Mutants of an antibody Fv against a RelE family toxin

The target was a type II toxin-antitoxin system RelE family toxin from Lactobacillales.

Target sequence: MYQLSWFKEAVTEYQKLDGSQKLQIKKGIARITERGMQAGKLLAKKKYDLSMCREIKMRRLGLRIVFKQNNQAIQIIDIVCVGKRSDEAVYEQAAKLLGLLP

Starting Fv, numbered sequentially along each chain: VH: QVQLVQSGAEVKKPGASVKVSCKASGYTFLKDFMNWMRQAPGQGLEWMGWIVPEFGSATYADKFQGRVTFTLDTSISTAYMELSRLRSDDTAVYYCAREKPSDYTFDMYWGQGTLVTVSS VL: DVVMTQSPLSLPVTLGQPASISCRSSQSVPIYYGKTQLHWYLQKPGQSPQLLIYLVSNRASGVPDRFSGSGSGTDFTLKISRVEAEDVGVYYCMQDSSNSITFGQGTKLEIK

All complexes were modeled, and all binding outcomes were predicted from them rather than measured.

Judged against the starting Fv, the first baseline, the VH W50Y/E54N mutant had a far looser predicted hold on the target. In CDR-H2, Tyr50 lay against target Lys8 as Trp50 had and added hydrogen bonds to the backbone of Trp6 and Lys8, while position 54 stayed peripheral. The new bonds may not have compensated for the smaller ring or the lost negative charge.

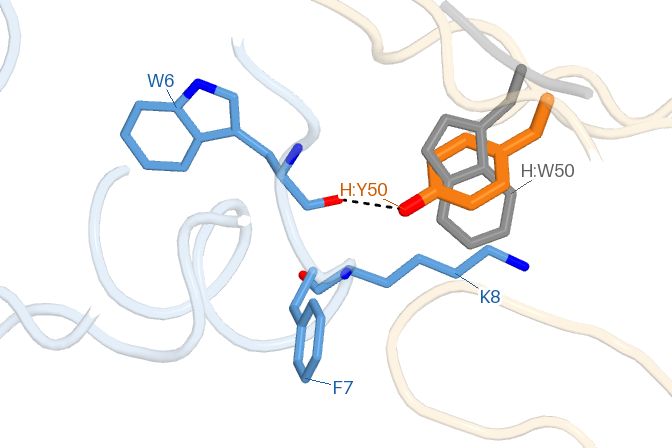
VH W50Y beside target Trp6, Phe7 and Lys8, with the old side chain gray, the new one orange and target residues blue. Throughout, dashed lines are the polar contacts of just the one model drawn; the description keeps to bonds found in a majority of the models.

For VH K31R/F55H, predicted affinity fell relative to the baseline. In CDR-H1, Arg31 kept the backbone hydrogen bond to target Gln15 and packed against it, but brought positive charge close to target Lys22. In CDR-H2, His55 retained the phenylalanine's contacts with target Trp6 and Tyr14 but lost Val11. Repulsion or reduced hydrophobic contact may have outweighed a new salt bridge from VH Glu54 to target Lys22.

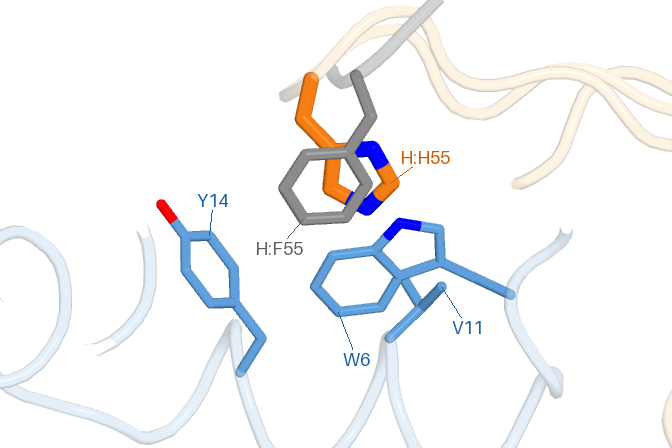
VH F55H beside target Trp6, Val11 and Tyr14.

With VH S57Y and VL D96W, the Fv was predicted to bind worse. In CDR-H2, Tyr57 rested on target Leu4 and Trp6, which serine had only grazed. In CDR-L3, Trp96 replaced a salt bridge to target Lys8 with packing alone, plausibly a poor trade beside a charged amine. VH Asp103 also lost its salt bridge to target Lys16, and VL Tyr32 its contact with target Glu9.

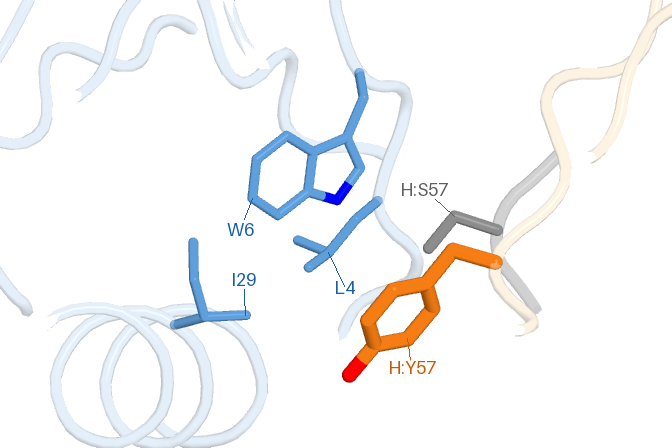
VH S57Y beside target Leu4, Trp6 and Ile29.

The modeled hold of VH D103L with VL I31D was neither firmer nor looser than that of the baseline, which was retained. In CDR-H3, Leu103 exchanged the salt bridge to target Lys16 for packing against Glu9, while VL position 31 remained marginal. New contacts from VH Glu54 to target Gln15 and from VL Tyr32 to target Lys96 may have offset the loss, or the bridge contributed little.

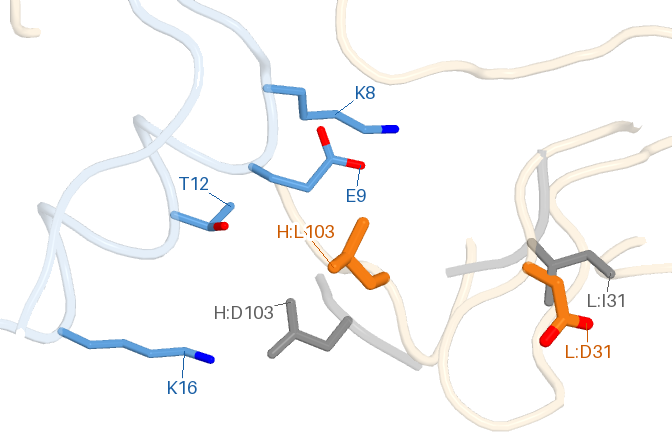
VH D103L and VL I31D with target Lys8, Glu9, Thr12 and Lys16.

Computed affinity dropped for VH K31L/S57Y. Leu31 preserved the backbone bond to target Gln15, Tyr57 again covered target Leu4 and Trp6, and VH Trp50 gained contact with Trp6. These contacts did not explain the decline.

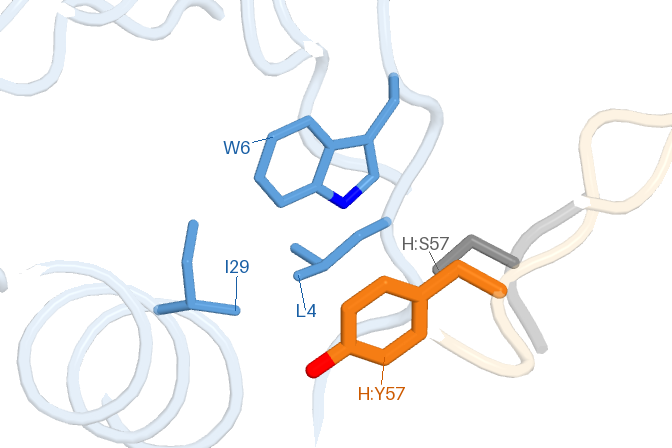
VH S57Y with target Leu4, Trp6 and Ile29.

Combining VH F33W/P101A with VL Y33D gave poorer predicted binding. In CDR-H1, Trp33 met target Lys8 and Val11 just as phenylalanine had, and in CDR-H3, Ala101 gained a backbone hydrogen bond to target Thr12. VL Asp33 lost the tyrosine's glancing contacts with target Glu13 and Gln93. An acid near this acidic stretch of helix may have been unfavorable, although its effect was not isolated.

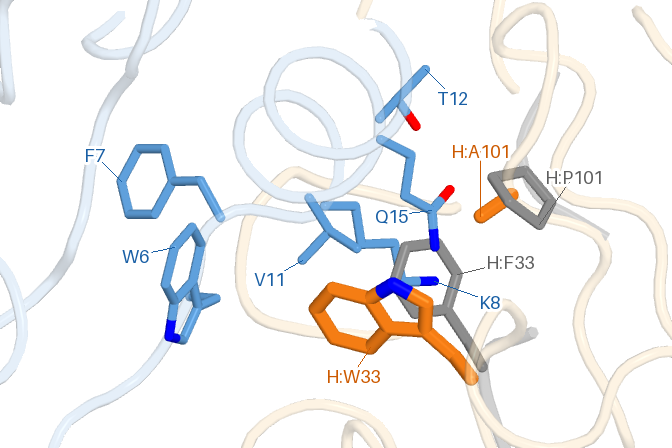
VH F33W/P101A beside target Lys8, Val11, Thr12 and Gln15.

VH K31N/F55Y with VL S98R held the target more loosely in the model. Asn31 kept the backbone bond to target Gln15, but Tyr55 no longer packed against target Tyr14. In CDR-L3, Arg98 maintained the contacts with target Phe7 and Lys8 and reached the backbone of Leu97, while a backbone bond replaced the serine's hydrogen bond to Glu9. The lost aromatic contact was one possible cause.

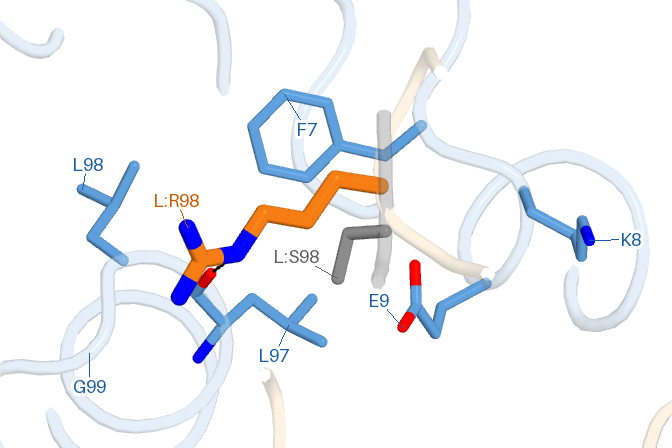
VL S98R beside target Phe7, Lys8, Glu9 and Leu97.

For VH D32Y/F33L with VL Y32S, predicted affinity rose, and this mutant became the baseline. In CDR-L1, Ser32 hydrogen-bonded to target Glu9, where tyrosine had lain against Glu9 and Leu97. VH Leu33 kept contact with target Lys8 but not Val11, and VH position 32 had no stable contact before or after. Elsewhere, VH Val52 gained target Trp6 and VH Glu54 engaged target Tyr14 and Lys26, although the salt bridge to Lys16 was lost. The small hydroxyl donor and closer CDR-H2 fit may both have helped.

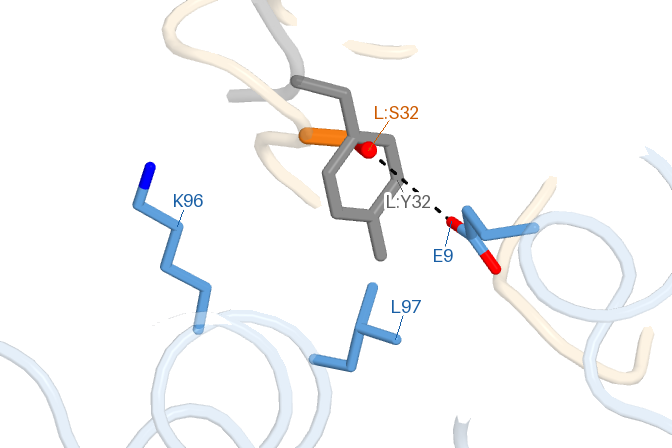
VL Y32S beside target Glu9, Lys96 and Leu97.

With VH L30V/S57F and VL S32T, the Fv was expected to bind far worse than the new baseline. Val30 gained a backbone bond to target Gln15, and Phe57 extended the serine's contact with target Leu4 to Trp6 and Ile29. VL Thr32, however, lost the hydrogen bond to target Glu9, perhaps because its extra methyl group displaced the hydroxyl.

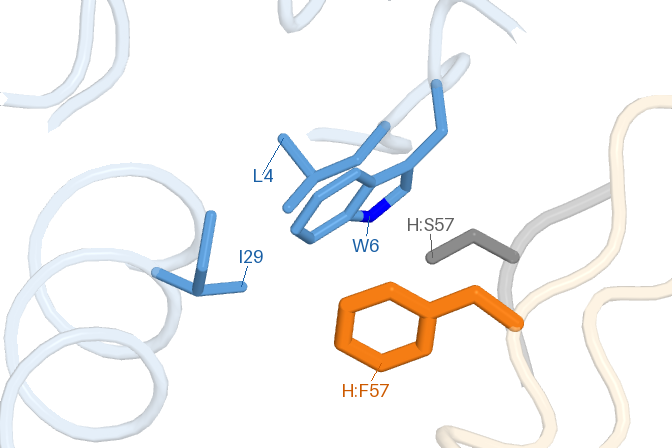
VH S57F beside target Leu4, Trp6 and Ile29.

The predicted hold of VH S57V with VL Y33H was much looser. Val57 added contact with target Trp6. In CDR-L1, His33 bonded to and lay against target Lys96, whereas tyrosine had bonded to Gln93, and neighboring VL Ser32 lost its bond to target Glu9. Extra packing at VH position 57 again apparently failed to make up for a disturbed CDR-L1.

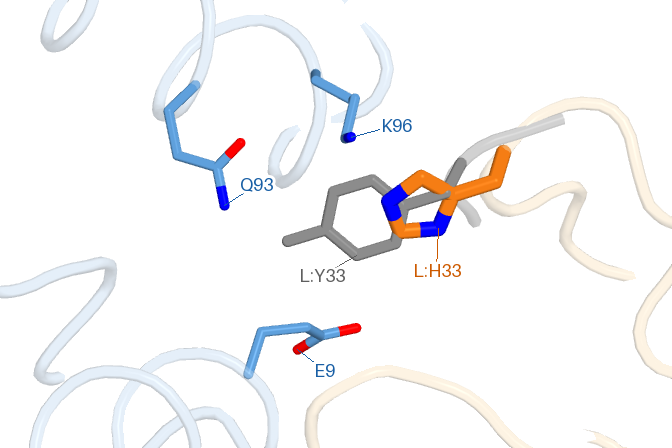
VL Y33H beside target Glu9, Gln93 and Lys96.

For VH F55Y with VL S97G, computed affinity fell sharply. In the baseline, Phe55 sat among target Trp6, Tyr14, Lys26 and Ile29, while Ser97 only brushed target Lys8. The mutant could not be placed reliably, so its contacts offered no explanation. A hydroxyl in a largely nonpolar site and a more flexible CDR-L3 remained conjectures.

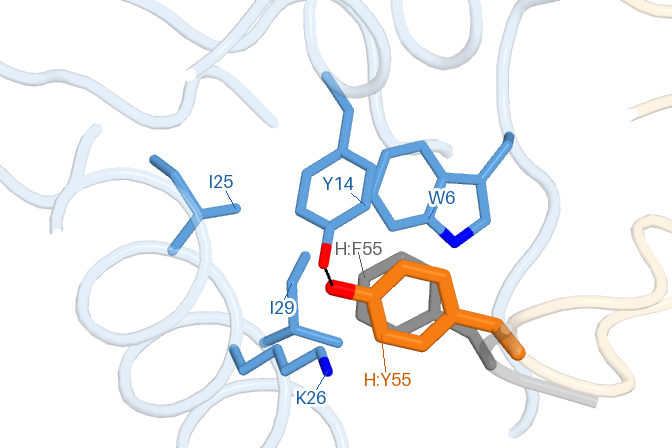
VH F55Y with target Trp6, Tyr14, Lys26 and Ile29.

VH L33Y/S57L ended up binding far worse in the prediction. Tyr33 kept target Lys8, added Val11 and hydrogen-bonded to Thr12, while position 57 shifted from target Leu4 to Trp6. VH Val52 lost target Trp6, and VH Glu54 lost Tyr14 and Lys26, suggesting that CDR-H2 had been unseated.

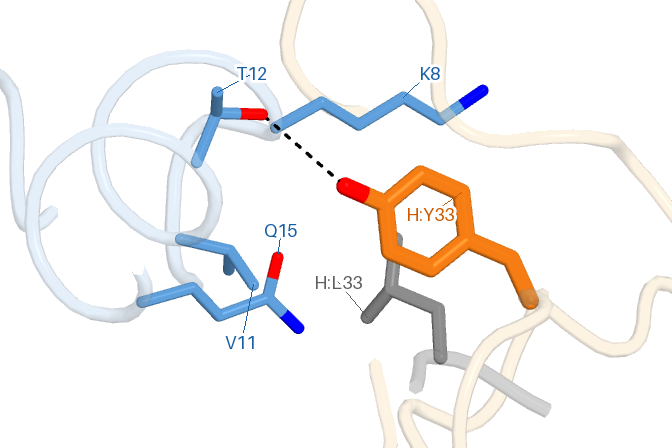
VH L33Y beside target Lys8, Val11, Thr12 and Gln15.

VH W50Q/F55Y/S57T had a far weaker modeled grip than the baseline. Gln50 gave up the tryptophan's packing against target Lys8, and Tyr55 lost target Ile29. Thr57 reached target Trp6, but the same VH Val52 and Glu54 contacts disappeared again. New hydrogen bonds from VL Asn99 to target Ser5 and Asp78 seemingly could not offset the changes across CDR-H2.

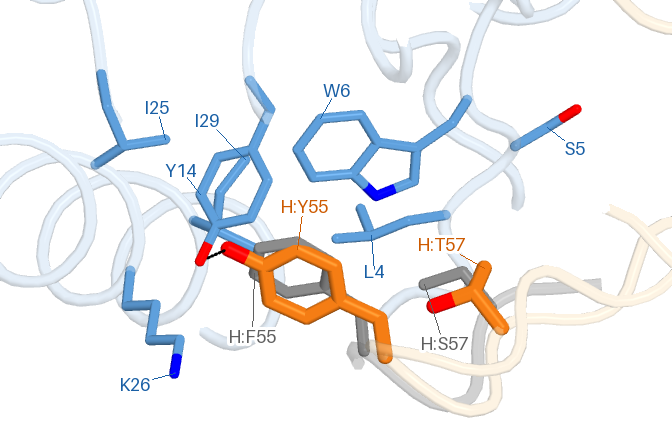
VH F55Y/S57T beside target Leu4, Trp6, Tyr14, Lys26 and Ile29.

Predicted affinity increased for VH K31D/L33Y, which became the baseline. Asp31 kept the backbone bond to target Gln15, and its charge may have suited nearby target Lys22. VH Tyr33 added target Val11 and a bond to the Lys8 backbone, and VH Pro101 settled against Val11 and Gln15, though VH Val52 and Glu54 lost some packing. Since L33Y had fared badly alongside S57L, the contrast pointed to a benefit from Asp31, a cost from Leu57, or both.

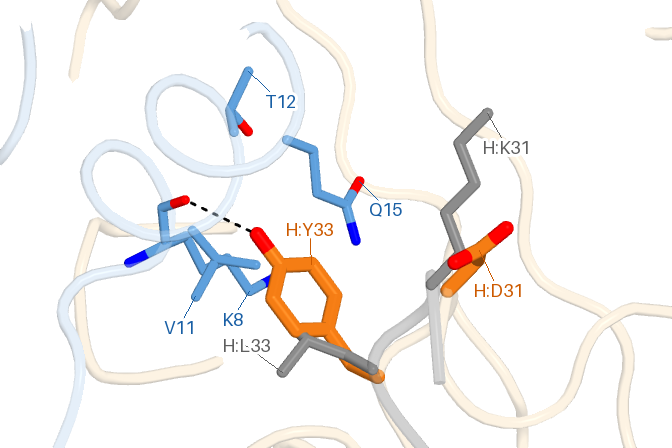
VH K31D/L33Y beside target Lys8, Val11, Thr12 and Gln15.

With VH V52F and VL Y33N, modeled binding was much worse. Phe52 contacted target Val11 as valine had. In this baseline VL Tyr33 lay along target Glu9, Thr12 and Glu13 and hydrogen-bonded to Glu13, and the shorter asparagine lost all of these. The bonds from VL Ser32 to target Glu9 and from VH Tyr33 to target Lys8 also vanished. Removal of the VL ring was a likely cause, though crowding by Phe52 was not excluded.

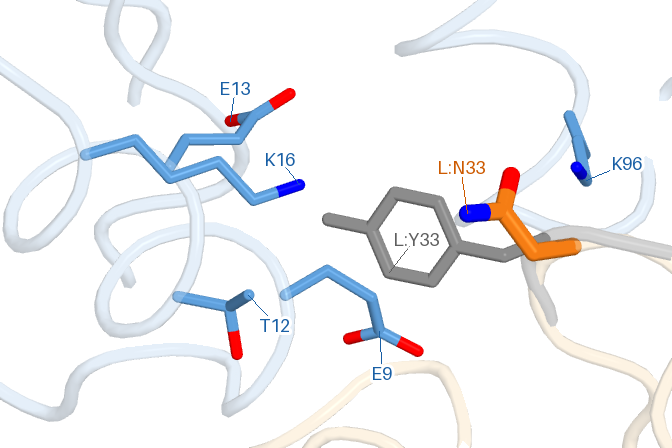
VL Y33N beside target Glu9, Thr12, Glu13 and Lys96.

VH Y33L with VL D96Q had a firmer predicted hold and was carried forward. Leu33 gave up the bond to the target Lys8 backbone but still packed against Lys8 and Val11, and VH Val52 regained target Trp6. Gln96 stayed against target Lys8, replacing the salt bridge with a hydrogen bond. A neutral partner may have sufficed because VH Glu99 still paired with that lysine.

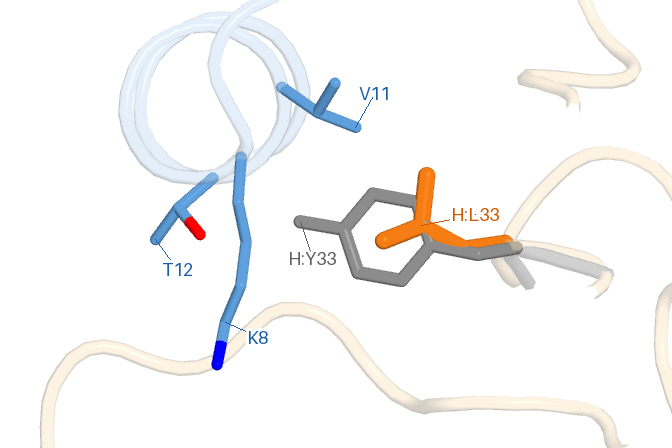
VH Y33L beside target Lys8, Val11 and Thr12.

For VH F55Q/S102Q with VL S32L, expected affinity fell steeply. Gln55 retained target Trp6 and Tyr14 but lost Lys26 and Ile29, and VH Glu54 left Tyr14 and Lys26 for target Lys22. In CDR-H3, Gln102 lost the serine's backbone bond to target Thr12, while VL Leu32 touched target Glu9 without hydrogen bonding. Any of these losses could have contributed.

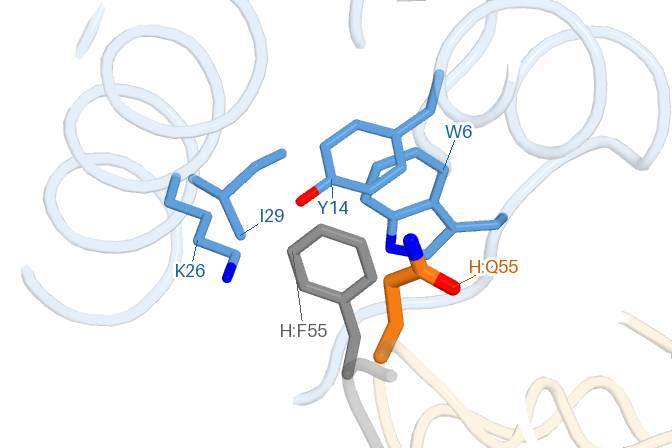
VH F55Q beside target Trp6, Tyr14, Lys26 and Ile29.

The best design overall carried VH K31D/D32Y/F33L and VL Y32S/D96Q. It was predicted to bind far better than the starting Fv, and its interface was modeled with confidence.

Final sequence: VH: QVQLVQSGAEVKKPGASVKVSCKASGYTFLDYLMNWMRQAPGQGLEWMGWIVPEFGSATYADKFQGRVTFTLDTSISTAYMELSRLRSDDTAVYYCAREKPSDYTFDMYWGQGTLVTVSS VL: DVVMTQSPLSLPVTLGQPASISCRSSQSVPISYGKTQLHWYLQKPGQSPQLLIYLVSNRASGVPDRFSGSGSGTDFTLKISRVEAEDVGVYYCMQQSSNSITFGQGTKLEIK

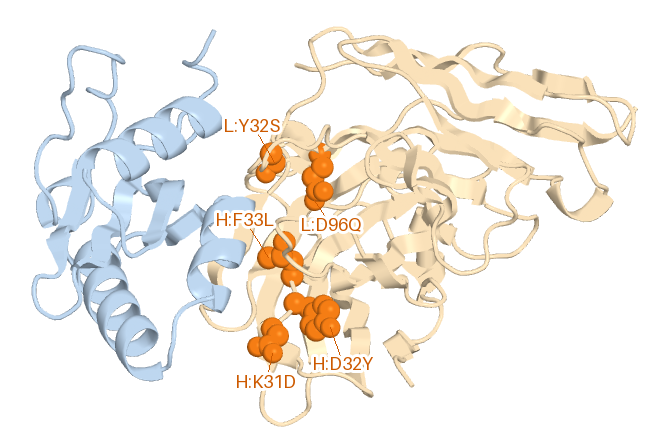
The final complex, with the target pale blue, the Fv pale orange and side chains that differ from the start as orange spheres.

Taken together, the predictions favored enclosing target Lys8 with packing from VH Leu33 and Trp50, a salt bridge from VH Glu99, and hydrogen bonds from VL Gln96 and the VL Ser98 backbone. The patch formed by target Trp6, Tyr14, Lys26 and Ile29 was best served by a nonpolar ring, VH Phe55, flanked by compact Val52 and acidic Glu54. Target Glu9 and Glu13 suited hydroxyl donors, a small serine at VL position 32 and a tyrosine at VL position 33. VH position 31 bonded through its backbone with every side chain tried, and carried aspartate in the best design.

The predictions disfavored mutants that replaced VH Trp50, VH Phe55 or VL Tyr33, or enlarged VH Ser57 or VL Ser32, although each such mutation was tested only alongside others. They generally favored preserving the fit of CDR-H2 and the hydrogen bonds of CDR-L1 over adding bulk for more contact.